# Fitting a nanobody to carbamoylphosphate synthase

The nanobody covers a patch of helices and loops on the large subunit of Solibacillus carbamoylphosphate synthase, where nonpolar side chains lie among charged ones. All structures and outcomes here come from a computer model and remain plausible but untested predictions.

Target sequence, possibly a single domain: MPENGYDNYEVEAVLNTINRELAHKYIITELMIRTLERDRQHTEAFKMKDVMDKLFEQAIRKAKDELLALKNEMGKIGLRKQDEKKLDDTVTVYYFVQRGISDELRYMNYALRNHTMKEIERLLNIK

Starting nanobody: EVQLVESGGGLVQAGGSLRLSCVASGISISGGFTAWYRQPPGNERDWVATIYLRITFYADSVKGRFTVSRDNAKNTLYLQMNSLEPEDTATYYCWDSDAEIWGQGTLVTVSS

The predicted pose of the binder on its target:
Amino acid sequence: MPENGYDNYEVEAVLNTINRELAHKYIITELMIRTLERDRQHTEAFKMKDVMDKLFEQAIRKAKDELLALKNEMGKIGLRKQDEKKLDDTVTVYYFVQRGISDELRYMNYALRNHTMKEIERLLNIK
Amino acid sequence: EVQLVESGGGLVQAGGSLRLSCVASGISISGGFTAWYRQPPGNERDWVATIYLRITFYADSVKGRFTVSRDNAKNTLYLQMNSLEPEDTATYYCWDSDAEIWGQGTLVTVSS
């Protein structure tokens, strides 16, 4: 049996799936940054104490570092986000491609919020 | 529809206490950035207190007298106001960052 067949088969098997767990982590980390940046702007607009602003600044910096690491992991497997579409007030869909394979991840908006807030809590080390 | 509804305002003598409630419907305020503001008669709206996750912040003028809290199961934000002074007279508003909305307000009048 040709040795090339086994190597080609393993490569093809990898290309037939998208890494949905990595896509999920990317989605939530990106939302975490959007949420933190929006919330930080509210502290500026309402003249809140410097301690709150420093808390958001540190959290945003840490979240951006995590996003960069995720982008690097995605790049190694050819995974990228193509689009996101809010279908209605309850559902959002994210479209991904991985080496020519397309997939979509559907979320209830309340689940996105719950995941996002839980990740912010982890990032801020709140028990 | 998405709403914040404040309640618990009224007339109280100086030194007294009141507890304000803000019930959210149509959105969850659990863990979120929610705040109390107040508008004294003839004046601008002033920040009073904020809760974000479990972290609380207060304006200097109310620190030690007011306590903000949230009951996530009831989707309700509270403001406990103790040692009230006439300068605390204002319409009190609840605000939520996710929806970027205000409630309609509840009037607190503190008499001397």

Numbering runs sequentially along each chain, without an antibody scheme. Every change is in the binder, whose binding loops are CDR1, CDR2 and CDR3.

## Tyrosine 52 to phenylalanine, arginine 54 to leucine

What does a less polar CDR2 do? Computed binding falls sharply. Tyr52 had hydrogen-bonded to target Asp39, and Arg54 had formed a salt bridge with target Glu121. Neither replacement can make those bonds, and no reliable complex emerges.

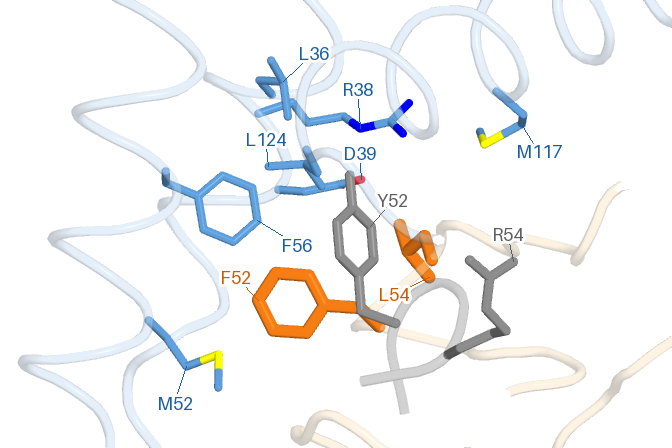
Tyrosine 52 to phenylalanine and arginine 54 to leucine, with old side chains gray, new ones orange, and target residues, including Asp39, blue. Dashes in these pictures mark polar contacts in a single prediction; the text goes by what most predictions agree on, which may be fewer bonds.

## Threonine 50 to valine, isoleucine 55 to leucine

Do two conservative CDR2 changes matter? Predicted binding is improved, and both are kept. Position 50 trades target Met48 and Met52 for Phe46, whose ring may suit the nonpolar valine. Position 55 still touches target Ile126.

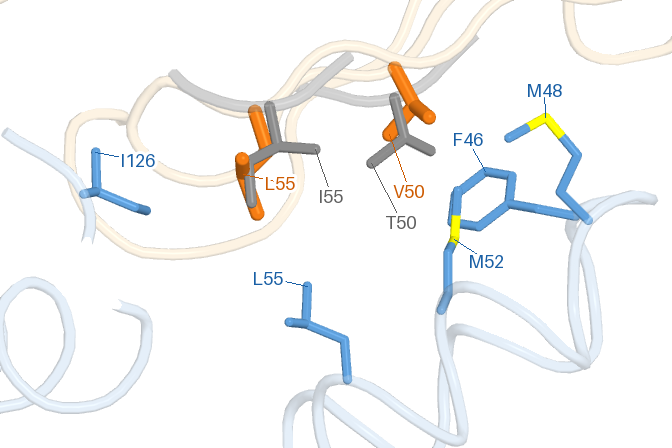
Threonine 50 to valine and isoleucine 55 to leucine, with target Phe46 and Ile126.

## Valine 50 to leucine, leucine 55 to valine

What if these residues trade places? The modelled interaction gets much weaker. Their side chains had met target Phe46 and Ile126. This variant cannot be placed reliably, suggesting that shape matters alongside hydrophobicity.

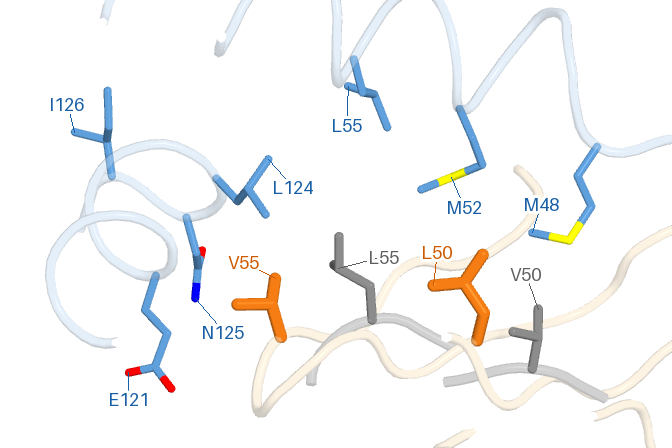
Valine 50 to leucine and leucine 55 to valine, with target Met52 and Ile126.

## Glycine 31 to aspartate, arginine 54 to aspartate

How do two added acids fare? Computed binding goes down. Asp31 in CDR1 gains a salt bridge with target Arg113, but position 54 loses its packing and hydrogen bond with target Lys127, perhaps the greater effect.

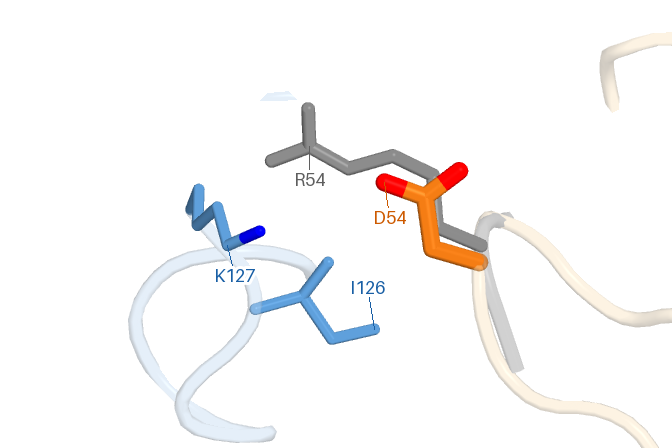
Arginine 54 to aspartate, with target Ile126 and Lys127.

## Phenylalanine 33 to histidine, tyrosine 58 to glutamate

Can more polar residues replace these aromatics? Predicted binding is greatly reduced. Phe33 in CDR1 lay against target Asp39, His42, Thr43, Phe46 and Phe56, whereas histidine only grazes the surface. Position 58 had little contact to lose, though its share is unknown.

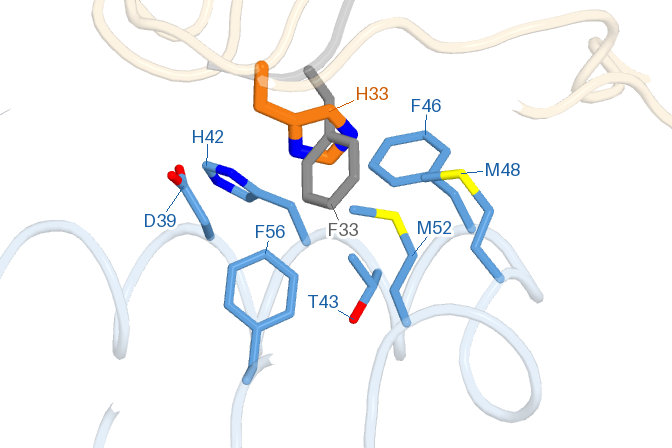
Phenylalanine 33 to histidine, with target His42 and Phe46.

## Tyrosine 52 to arginine

Does a positive charge suit this CDR2 position? This variant is expected to be a far weaker binder, with no dependable placement. Arginine could in principle pair with target Asp39, but probably cannot reproduce the ring's fit against target Phe56 and Leu124.

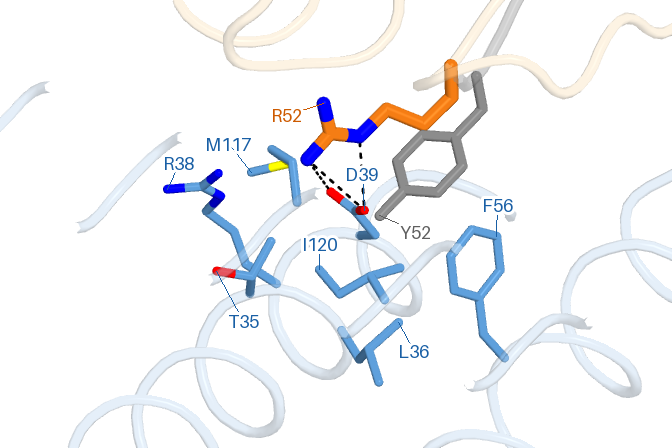
Tyrosine 52 to arginine, with target Asp39 and Phe56.

## Serine 30 to tyrosine, aspartate 98 to valine

What if CDR1 gains a ring and CDR3 loses an acid? Computed binding goes up, making this the best design so far. Ser30 only brushed target Arg113, while Tyr30 rests on target Met117. Val98 gives up a salt bridge with target Arg113 but removes likely repulsion from target Asp39. The binder's Gly31 backbone also gains a hydrogen bond to target Arg38. Either change could be responsible.

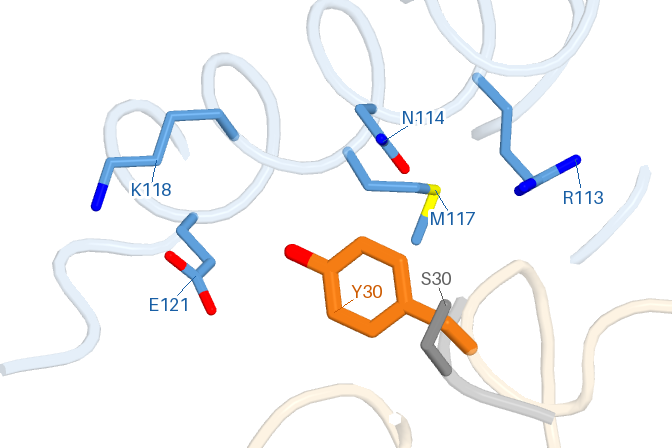
Serine 30 to tyrosine, with target Arg113 and Met117.

## Phenylalanine 33 to tyrosine, leucine 53 to tyrosine

Is there room for two more tyrosines? The modelled interaction gets weaker. Tyr33 bonds to the backbone of target His42 but loses the old ring's contacts with target Asp39, Thr43, Met52 and Phe56. Position 53 exchanges target Ile126 for Leu124.

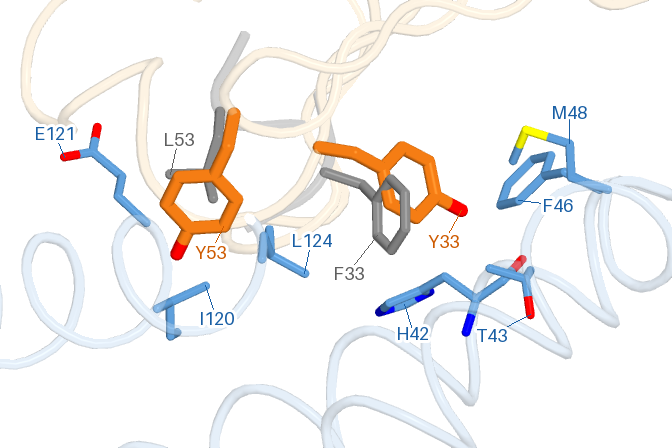
Phenylalanine 33 to tyrosine and leucine 53 to tyrosine, with target His42 and Leu124.

## Tyrosine 30 to leucine, tyrosine 52 to phenylalanine

What about two fewer tyrosines? Predicted binding drops steeply, leaving no trustworthy complex. Tyr30 had touched target Met117, and phenylalanine lacks the hydroxyl that linked Tyr52 to target Asp39. That bond may matter, but this pair does not isolate it.

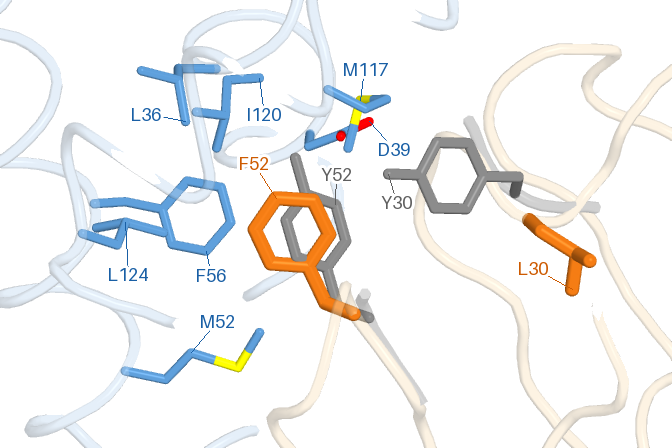
Tyrosine 30 to leucine and tyrosine 52 to phenylalanine, with target Asp39 and Met117.

## Valine 50 to isoleucine, tyrosine 52 to methionine

Would these nonpolar chains suit CDR2? Computed binding goes far down, and the binder's placement is uncertain. Isoleucine adds bulk where valine met target Phe46, while methionine offers no hydroxyl for target Asp39.

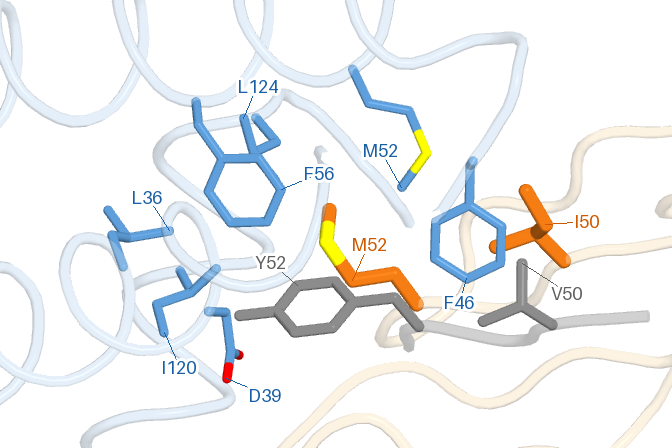
Valine 50 to isoleucine and tyrosine 52 to methionine, with target Asp39 and Phe46.

## Serine 97 to glycine

Does this CDR3 side chain count? Predicted binding is essentially unchanged, and serine stays. Packing against target His42 gives way to a backbone hydrogen bond with the same residue, apparently an even trade.

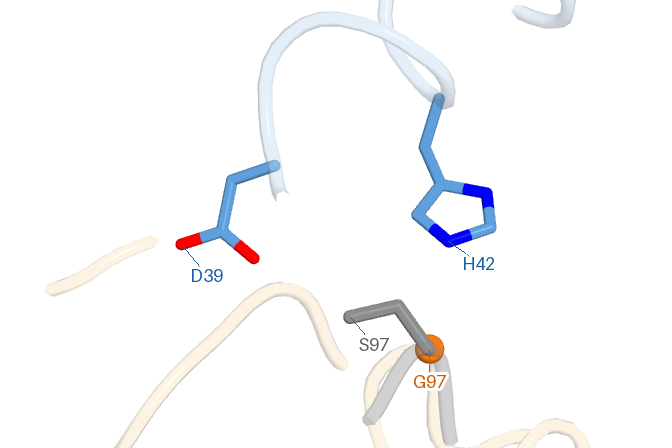
Serine 97 to glycine, with target Asp39 and His42.

## Tyrosine 52 to methionine, leucine 55 to glutamine

How does CDR2 take two flexible side chains? A much weaker binder is expected, and no convincing complex forms. The tyrosine that bonded to target Asp39 is gone, and a polar amide replaces the leucine that touched target Met52 and Ile126.

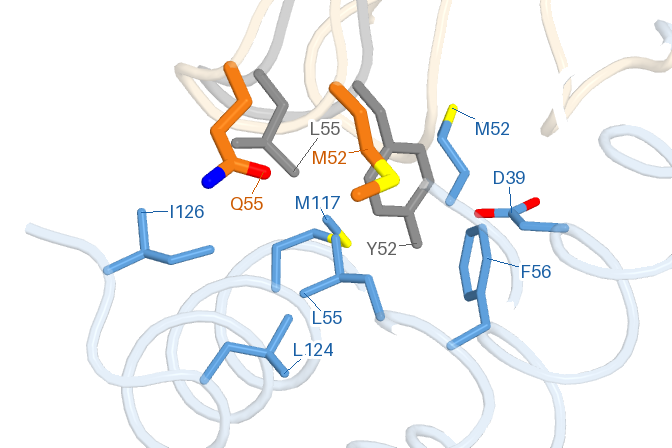
Tyrosine 52 to methionine and leucine 55 to glutamine, with target Asp39 and Ile126.

## Arginine 54 to glutamine, phenylalanine 57 to leucine

Can these CDR2 residues be smaller? Predicted binding is reduced. Leu57 keeps the contacts with target Met48 and Met52. Gln54, however, loses arginine's hydrogen bonds to the target backbone at Ile126 and Lys127, a possible cause.

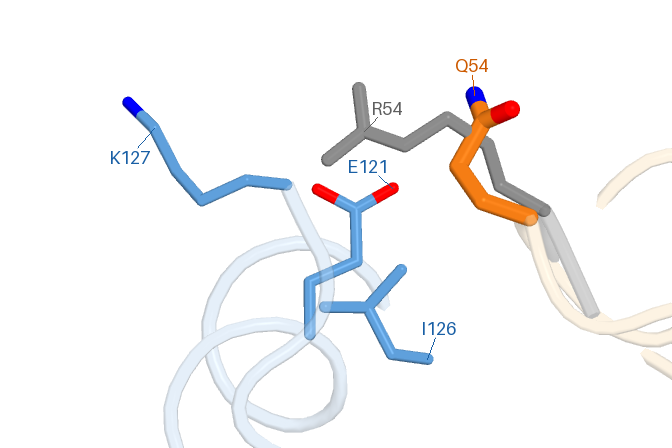
Arginine 54 to glutamine, with target Ile126 and Lys127.

## Phenylalanine 33 to arginine

What does a charge do here in CDR1? The modelled interaction gets far weaker. Arginine gains a salt bridge with target Glu44 and bonds to the target backbone, but of the ring's packing partners only target Phe56 remains. Polar bonds seem a poor substitute.

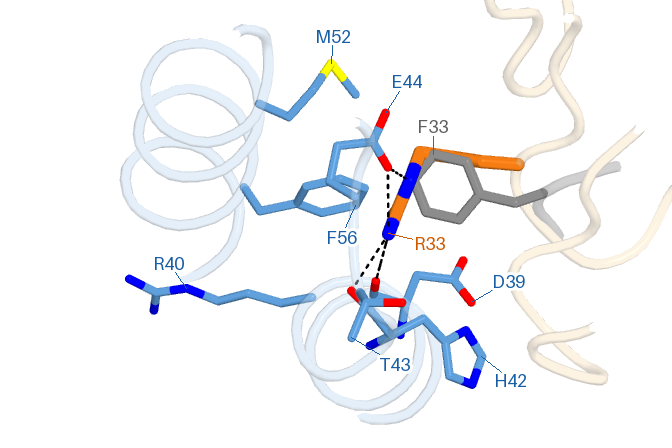
Phenylalanine 33 to arginine, with target Glu44 and Phe56.

## Phenylalanine 33 to tyrosine

What does one added hydroxyl do alone? Computed binding goes down. Tyrosine bonds to the backbone of target Asp39 and reaches target Met48, but leaves target Thr43, Met52 and Phe56. Accommodating the hydroxyl may unseat the ring.

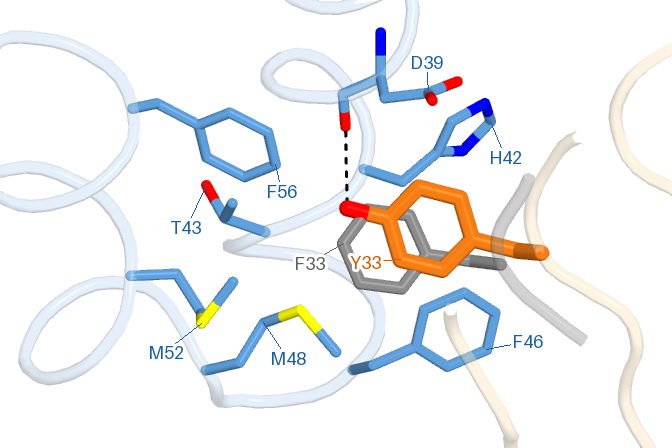
Phenylalanine 33 to tyrosine, with target Asp39 and Phe56.

## Phenylalanine 33 to proline, valine 50 to threonine

What if proline arrives as threonine returns? Predicted binding is reduced severely. Of the aromatic ring's partners, proline keeps only target Asp39 and Phe46. A hydrogen bond from Thr50 to the backbone of target Ala45 apparently cannot compensate.

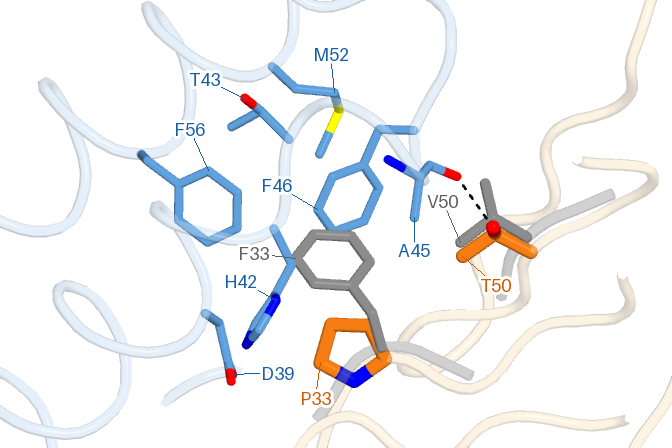
Phenylalanine 33 to proline and valine 50 to threonine, with target Ala45 and Phe46.

## Tyrosine 52 to leucine, leucine 53 to arginine

Can these CDR2 neighbors change together? Computed binding plunges, with no credible placement. Leucine cannot hydrogen-bond to target Asp39 as tyrosine did, and arginine adds charge where Leu53 met target Met117, Ile120, Glu121 and Ile126, a mostly nonpolar group.

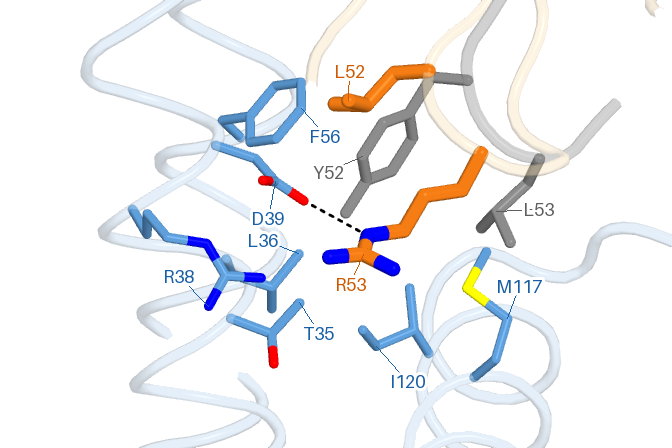
Tyrosine 52 to leucine and leucine 53 to arginine, with target Asp39 and Met117.

## Leucine 53 to valine

What follows from shortening this CDR2 side chain? The modelled interaction gets stronger, and valine is kept. It loses target Ile120 but retains target Met117, Glu121 and Ile126. Binder Ser28 and Tyr30 gain hydrogen bonds to target Arg113 and Glu121 respectively, so the smaller residue may let the loops settle differently.

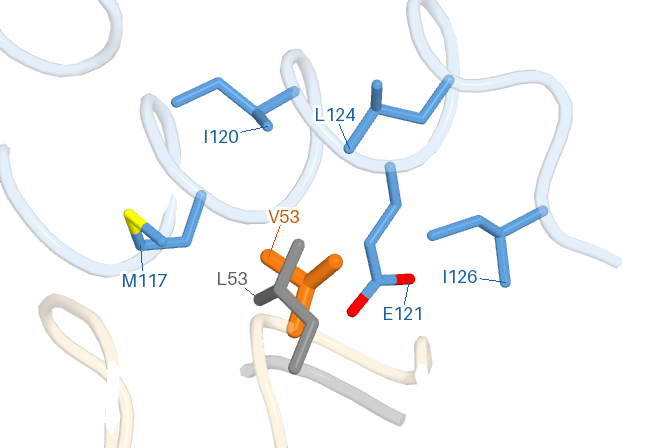
Leucine 53 to valine, with target Met117, Glu121 and Ile126.

## What this target wants

The best design overall carries Tyr30, Val50, Val53, Leu55 and Val98, and is expected to be a far stronger binder than the starting nanobody.

Its sequence: EVQLVESGGGLVQAGGSLRLSCVASGISIYGGFTAWYRQPPGNERDWVAVIYVRLTFYADSVKGRFTVSRDNAKNTLYLQMNSLEPEDTATYYCWDSVAEIWGQGTLVTVSS

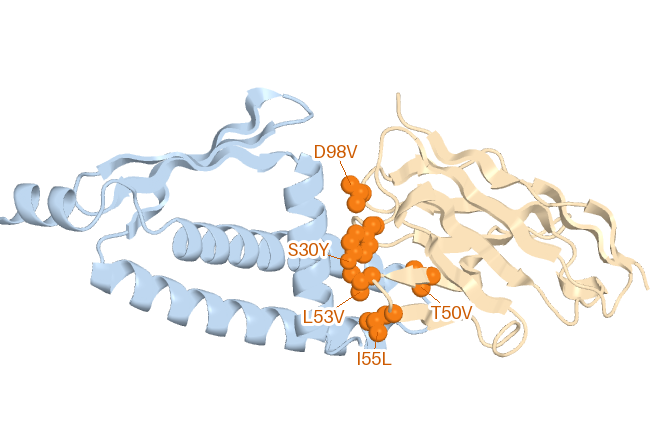
The final complex, with the target pale blue, the binder pale orange and changed side chains as orange spheres.

The predictions favor two aromatic anchors on the binder: Phe33 against target His42, Thr43, Phe46 and Phe56, and Tyr52, with its ring on target Phe56 and its hydroxyl at target Asp39. Every variant replacing either has lower predicted binding.

Around them, the favored binder has valines at 50 and 53, and Leu55 and Phe57 on the nonpolar surface formed by target Met48, Met52, Leu124 and Ile126. Binder Arg54 supplies a long, positive side chain near target Glu121. Tyrosine at 30 and an uncharged valine at 98 are supported only as a pair, as are Val50 and Leu55.

The predictions argue against putting charge at either anchor, shortening binder Arg54, or giving up broad aromatic packing for an extra hydrogen bond or salt bridge.